# Changing a nanobody against a Desulfobulbaceae thioredoxin-like protein

The target is a thioredoxin-like fold domain-containing protein from unclassified Desulfobulbaceae, possibly just one domain of it.

Target sequence: MKIQILCKQCEKCEIFARNVMAAADEIGFEYELLRIFDRHRISLFGAMGGPVLVVNDEVRSVGRVLSPDQLQKLFKFILRAAQ

Starting nanobody, numbered sequentially along the chain: QVQLVESGGGLVQAGGSLRLSCAASGRTSSAQSMGWFRQAPGKEREFVAAIRRIDGRTYYADSVKGRFTISRDNAKNTVYLQMNSLKPEDTAVYYCAASERASTRFTEERFSYWGQGTQVTVSS

Every structure and effect here comes from comparing computed predictions, and none is measured.

## Round 1: p.Arg53Asn

The binder's Arg53, in CDR2, only grazes Glu14 on the target's helix. Modeling suggests that with p.Arg53Asn the binder retains about the same affinity, so the starting design remains the current lead.

Asn53 makes no lasting contact with the target, and small gains and losses appear elsewhere. The arginine probably contributes little in this design.

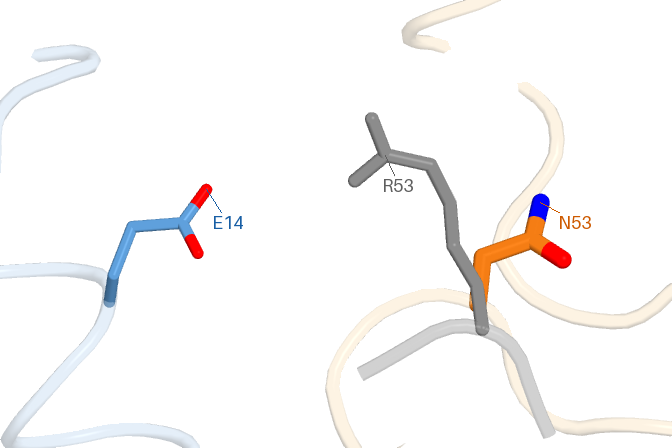
p.Arg53Asn near the target's Glu14, with the old side chain in gray, the new one in orange and target residues in blue. Dashes in these pictures mark polar contacts in a single prediction; the discussion ignores those that don't recur across predictions.

## Round 2: p.Arg57His

Also in CDR2, Arg57 rests against the target's helical Asp25 and forms a salt bridge with it. The p.Arg57His variant has a predicted affinity similar to that of the current lead, and is not kept.

His57 loses steady contact with the target, and the binder's Ile54 leaves the target's Ala17. This salt bridge seems dispensable, perhaps because the binder's Arg52 also pairs with Asp25.

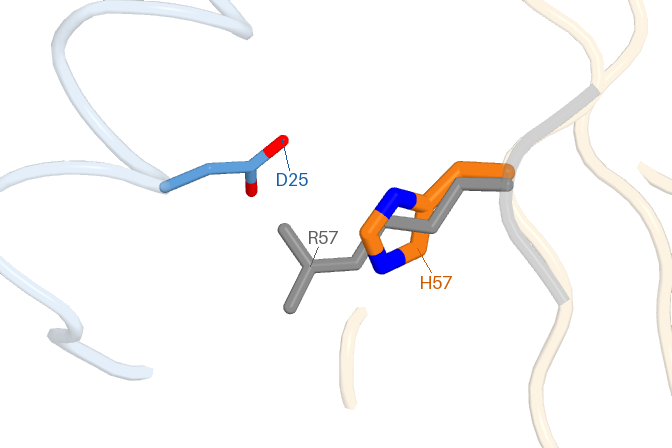
p.Arg57His beside the target's Asp25.

## Round 3: p.Arg101Gly

Arg101, in CDR3, lies across Glu32 and Leu34 on a target strand and forms a salt bridge with that glutamate. With p.Arg101Gly, predicted binding goes down, and the change is dropped.

The model cannot place the variant reliably. Glycine has no side chain to cover the strand and makes a loop more flexible, either of which could be the cost.

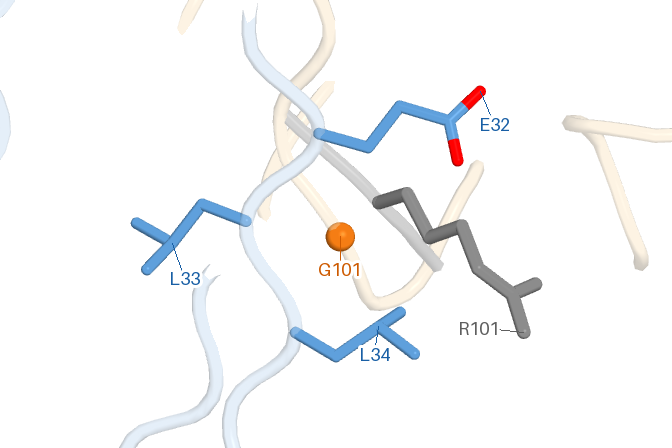
p.Arg101Gly with the target's Glu32, Leu33 and Leu34.

## Round 4: p.Arg53Ser + p.Ile54Gln + p.Arg57Leu + p.Thr104Trp

In CDR2, Arg53 brushes the target's Glu14, Arg57 pairs with its Asp25, and Ile54 nestles against its Glu14, Ala17, Arg18 and Met21. In CDR3, Thr104 touches the target's Glu30 and Tyr31, hydrogen bonding to the latter's backbone. I'd call this set a heavy loser for predicted binding, and it is discarded.

No trustworthy complex emerges. A polar residue at 54 or a bulky ring at 104 could be responsible, but the changes cannot be separated.

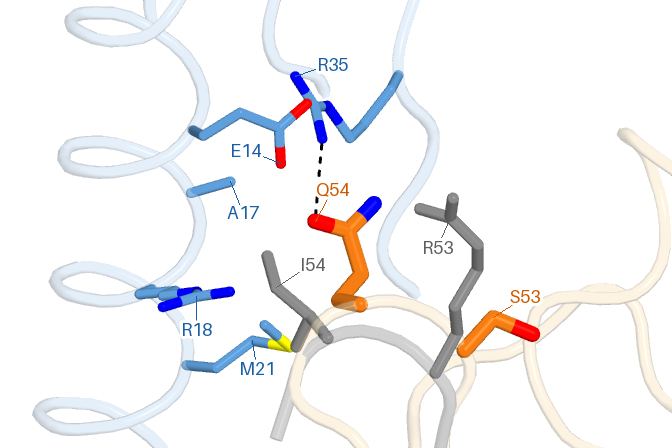
p.Ile54Gln and p.Arg53Ser with the target's Glu14, Ala17, Arg18, Met21 and Arg35.

## Round 5: p.Arg57Ser

This change returns to the binder's Arg57, salt-bridged to the target's Asp25. Bearing p.Arg57Ser, the binder is predicted to bind far less strongly, so the current lead stands.

Its position on the target becomes uncertain. Histidine gives up the same salt bridge harmlessly, so that loss is not a sufficient explanation. Serine may be too small to support the loop, though the contacts don't settle it.

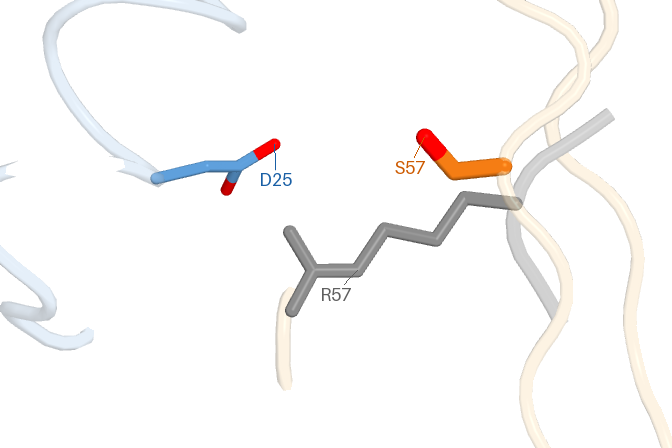
p.Arg57Ser beside the target's Asp25.

## Round 6: p.Ile54Val + p.Ser103Asn + p.Thr104Gln + p.Arg105Tyr

The binder's Ile54 sits on the target's helix. In CDR3, Ser103 skims the target's Tyr31 and Glu32, Thr104 hydrogen bonds to its Tyr31, and Arg105 forms a salt bridge with its Glu30. Modeling suggests that the binder loses much of its affinity with this set, which goes no further.

The model finds no dependable arrangement. Rewriting consecutive CDR3 residues may disturb their fit along the strand, but no individual change can be blamed.

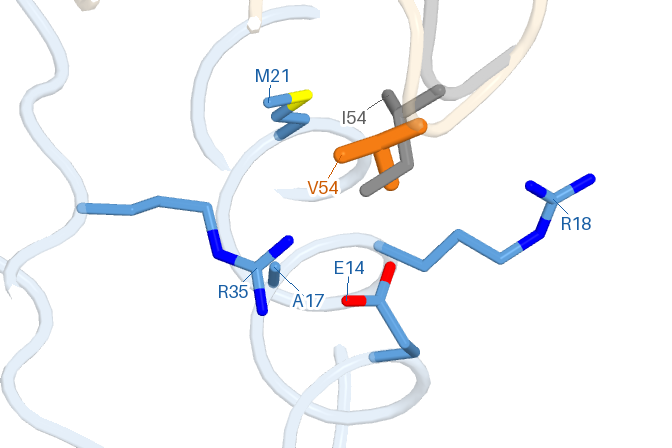
p.Ile54Val with the target's Glu14, Ala17, Arg18, Met21 and Arg35.

## Round 7: p.Arg110Tyr

Arg110, late in CDR3, forms a salt bridge with the target's Glu32. The p.Arg110Tyr variant has lower predicted affinity than the current lead and is set aside.

Its placement is too uncertain to read contacts from. Tyrosine is uncharged, so the likely cost is the lost positive partner for the glutamate.

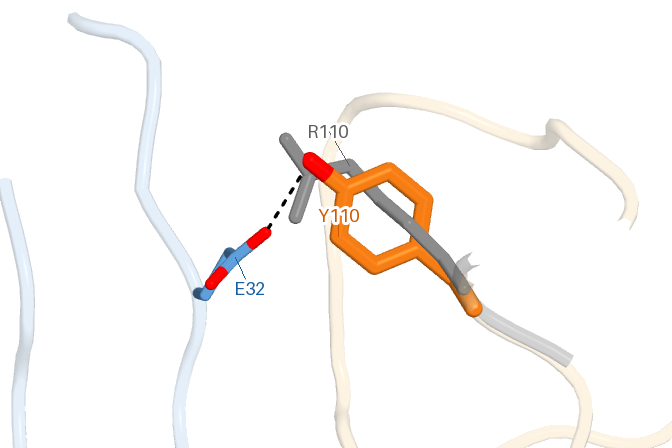
p.Arg110Tyr beside the target's Glu32.

## Round 8: p.Gln32Glu

The binder's Gln32, in CDR1, makes only glancing contact with Arg35 on the target's strand. With p.Gln32Glu, predicted binding goes up, and this variant becomes the current lead.

The binder's new Glu32 forms a salt bridge with Arg35. Glutamate has nearly the shape of glutamine, so it probably adds attraction without demanding extra room.

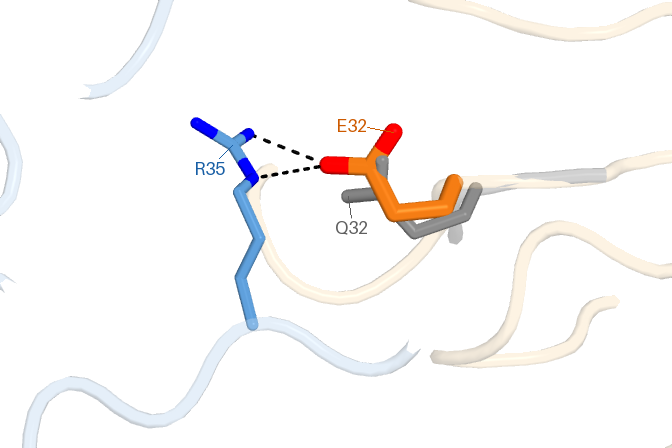
p.Gln32Glu beside the target's Arg35.

## Round 9: p.Ile54Asp

The binder's Ile54 covers the helix patch made by the target's Glu14, Ala17, Arg18 and Met21. I'd call p.Ile54Asp a loser by a wide margin for predicted binding, and it is not kept.

Asp54 still touches Met21 and even forms a salt bridge with the target's Arg35, but it sits near the like charge of Glu14. The binder's Arg53 loses a salt bridge it makes to Glu14 in the current lead, and its Ser29 loses a hydrogen bond to the target's Gln9. Repulsion and lost hydrophobic cover probably outweigh the new pairing.

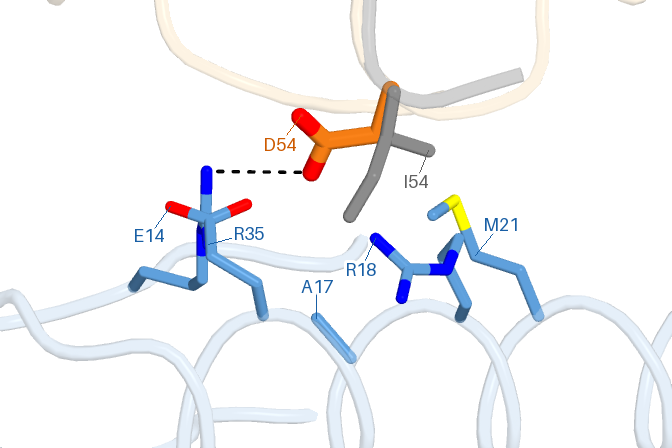
p.Ile54Asp with the target's Glu14, Ala17, Arg18, Met21 and Arg35.

## Round 10: p.Glu32Lys

The binder's Glu32 is paired with the target's Arg35. Bearing p.Glu32Lys, the binder is expected to bind much less strongly, so the glutamate stays.

The model no longer settles on a complex. The series at this position fits simple electrostatics: opposite Arg35, negative does best, neutral comes next and positive does worst.

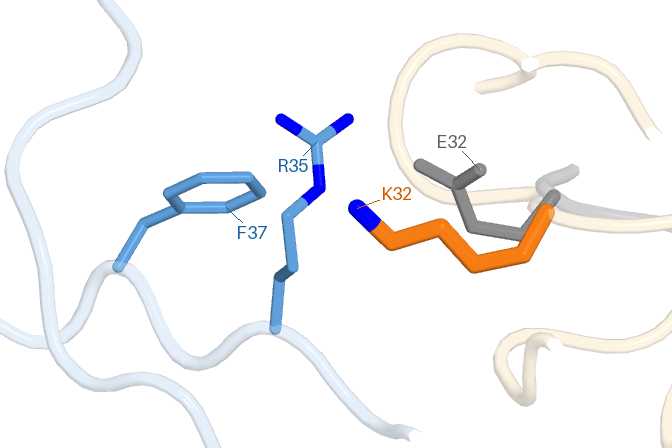
p.Glu32Lys, laid onto the earlier design's pose, with the target's Arg35 and Phe37.

## Round 11: p.Ile54Leu

The binder's Ile54 still lies against the target's Glu14, Ala17, Arg18 and Met21. Modeling suggests that the binder gains affinity with p.Ile54Leu, which joins p.Gln32Glu in the current lead.

Leu54 touches Glu14, Met21 and Arg35, bridging helix and strand. The binder's Ser29 trades the target's Gln9 for Phe37, its Asp55 reaches Met21, and its Thr104 slips off Glu30. Leucine has isoleucine's size and hydrophobicity but branches farther from the backbone, which may let the loop seat better.

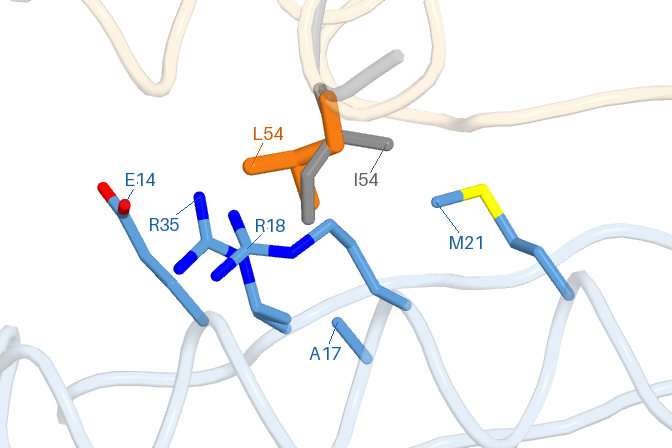
p.Ile54Leu with the target's Glu14, Ala17, Arg18, Met21 and Arg35.

## Round 12: p.Arg27Leu + p.Arg52Leu + p.Arg101Asn + p.Arg110Glu

Arg27, in CDR1, has no regular partner on the target. Arg52, in CDR2, leans on the target's Met21, pairs with Asp25 and hydrogen bonds to Tyr31, while Arg101 and Arg110 form salt bridges with the target's Glu32. This variant's predicted affinity is far below the current lead's, and it is discarded.

No reliable binding mode appears. The set strips positive charge from an acidic surface and puts a glutamate opposite the target's Glu32, a plausible cause, although each change's share is unknown.

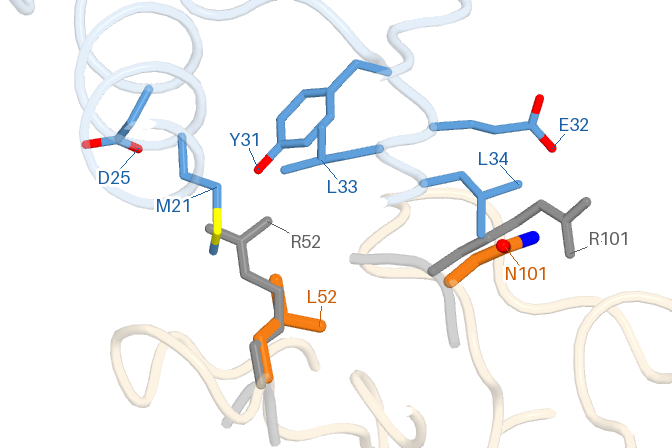
p.Arg101Asn and p.Arg52Leu with the target's Met21, Asp25, Tyr31, Glu32, Leu33 and Leu34.

## Round 13: p.Leu54Phe

The binder's Leu54 fits among the target's Glu14, Met21 and Arg35. With p.Leu54Phe, predicted binding falls steeply, so leucine stays.

Phe54 keeps those neighbors and adds Ala17 and Arg18. However, the binder's Ser29, Arg53 and Asp55 lose their respective contacts with the target's Phe37, Glu14 and Met21. The ring may prop the surrounding loops away, so a residue can touch more of the target while the design does worse.

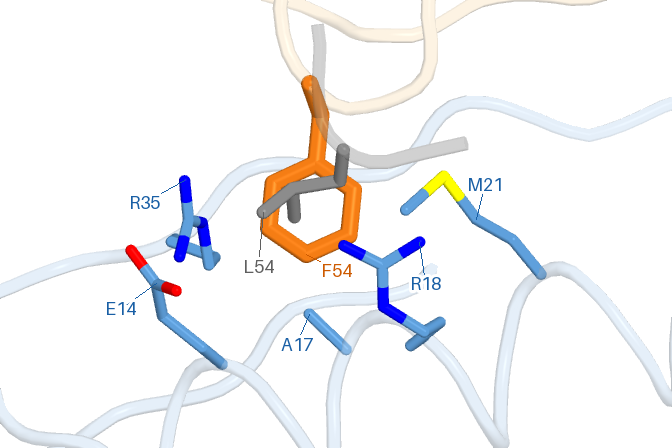
p.Leu54Phe with the target's Glu14, Ala17, Arg18, Met21 and Arg35.

## Round 14: p.Arg57Lys + p.Arg101Ser + p.Ala102Val + p.Phe106Leu

The binder's Arg57 pairs with the target's Asp25, and its Arg101 pairs with the target's Glu32 while covering Leu34. In CDR3, Ala102 shares a backbone hydrogen bond with the target's Leu33, and Phe106 has no stable target contact. I'd call this set a winner for predicted binding, and it is carried forward whole as the current lead.

Lys57 touches Asp25 without a salt bridge. Ser101 hydrogen bonds to the target's Glu32 and still contacts Leu34, so arginine is not essential here. Val102 keeps the backbone bond and reaches the target's Met21, Leu106 stays off the interface, and Thr104 regains the target's Glu30. Better hydrophobic packing may help, but no change is tested alone to earn the credit.

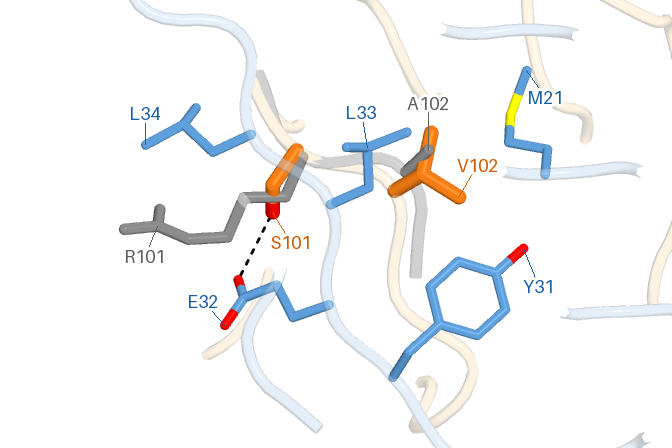
p.Arg101Ser and p.Ala102Val with the target's Met21, Tyr31, Glu32, Leu33 and Leu34.

## Round 15: p.Arg52Trp

The binder's Arg52 lies along the target's Met21, with a salt bridge to Asp25 and a hydrogen bond to Tyr31. Bearing p.Arg52Trp, the binder is predicted to bind less strongly, and the change is dropped.

Trp52 retains only the Met21 contact. The binder's Ser103 now touches the target's Glu32, while its Ser29 leaves Phe37. Tryptophan can apparently stand in for arginine's hydrocarbon stem but not its charged, hydrogen-bonding tip.

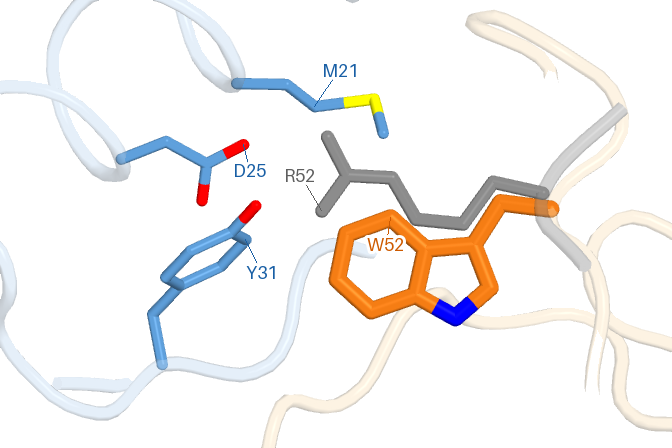
p.Arg52Trp with the target's Met21, Asp25 and Tyr31.

## Round 16: p.Ser29Asn + p.Leu54Tyr + p.Asp55Tyr + p.Lys57Arg

Ser29, in CDR1, touches the target's loop residue Phe37. In CDR2, Leu54 meets the target's Glu14 and Met21, Asp55 touches Met21 near the like-charged Asp25, and Lys57 rests on Asp25. Modeling suggests a large loss of affinity with this set, so the current lead holds.

Asn29 only skims the target's Gln9, and Tyr54 touches Glu14 and Arg35 but leaves Met21. Tyr55 lies against Arg18 and Met21, hydrogen bonding to the former's backbone, and Arg57 restores the Asp25 salt bridge. Given the phenylalanine result, the ring at 54 is a suspect, though it is not isolated here.

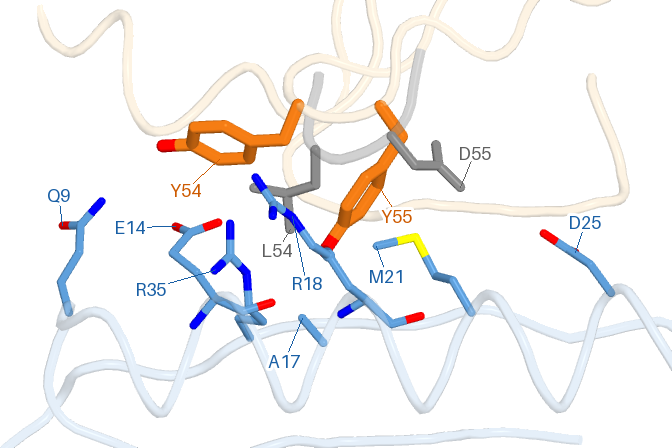
p.Leu54Tyr and p.Asp55Tyr with the target's Gln9, Glu14, Ala17, Arg18, Met21, Asp25 and Arg35.

## Round 17: p.Arg110Lys

The binder's Arg110 still forms its salt bridge with the target's Glu32. The p.Arg110Lys variant has about the same predicted affinity as the current lead, which keeps its arginine.

Lys110 preserves the salt bridge. Taken with the tyrosine result, this suggests that positive charge matters more here than which side chain supplies it.

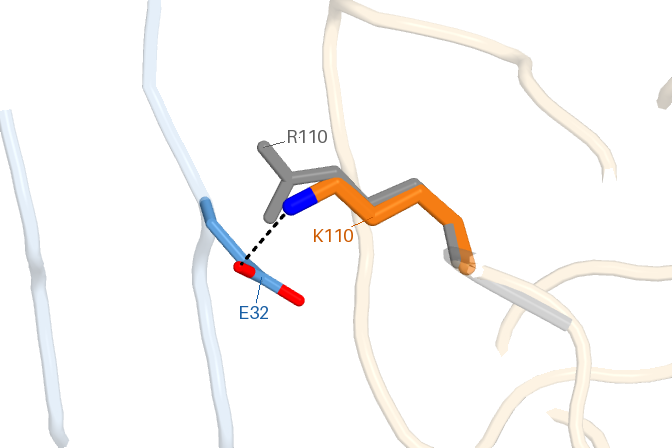
p.Arg110Lys beside the target's Glu32.

## Round 18: p.Glu100Ala

Glu100, in CDR3, makes only slight contact with the target's Leu34. With p.Glu100Ala, predicted binding stays about level, and the change is not adopted.

Ala100 brushes Leu34 just as lightly, so this side chain probably adds little to the interface.

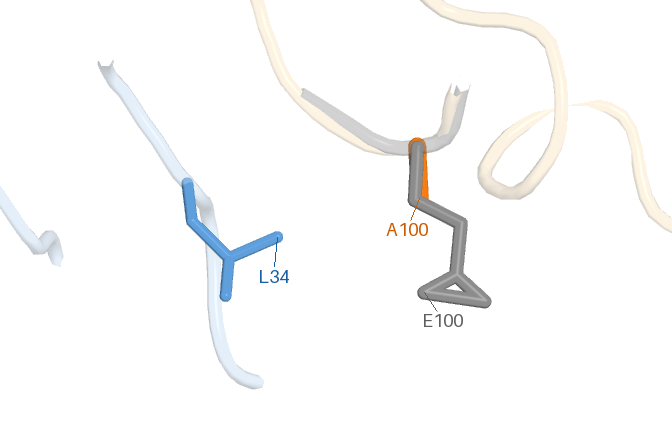
p.Glu100Ala beside the target's Leu34.

## The final design

The best design is the lead from round 14, carrying p.Gln32Glu + p.Ile54Leu + p.Arg57Lys + p.Arg101Ser + p.Ala102Val + p.Phe106Leu. It is predicted to bind far better than the starting nanobody, and its interface is modeled with confidence.

Final sequence: QVQLVESGGGLVQAGGSLRLSCAASGRTSSAESMGWFRQAPGKEREFVAAIRRLDGKTYYADSVKGRFTISRDNAKNTVYLQMNSLKPEDTAVYYCAASESVSTRLTEERFSYWGQGTQVTVSS

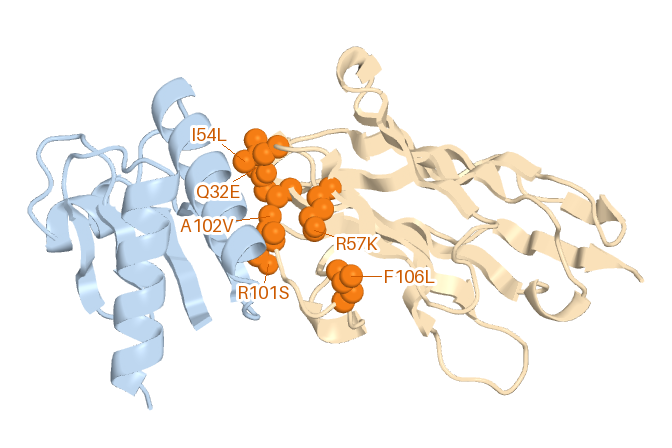
The whole final complex, with the target in pale blue, the binder in pale orange and side chains that differ from the start as orange spheres.

## What this target wants from a binder

The predictions favor matching the target's charges at particular sites: glutamate at binder position 32 for the target's Arg35, arginine at 52 for its Asp25 and Tyr31, and arginine or lysine at 110 for its Glu32. They disfavor lysine at 32, tryptophan at 52 and tyrosine at 110.

Near the target's Glu14 and Met21, they favor a medium-sized aliphatic side chain at binder position 54, with leucine ahead of isoleucine. Aspartate and phenylalanine both fare much worse, despite making new contacts.

Along the target's strand, the favored design holds Leu33 and Tyr31 through backbone hydrogen bonds from the binder's Val102 and Thr104, with Ser101 bonding to the target's Glu32. Support for that serine and valine comes only from a combined change, and glycine at 101 is disfavored.

Binder positions 53 and 100 look more forgiving, accepting asparagine and alanine respectively. Position 57 seems not to need its salt bridge, but the predictions argue against shrinking it to serine.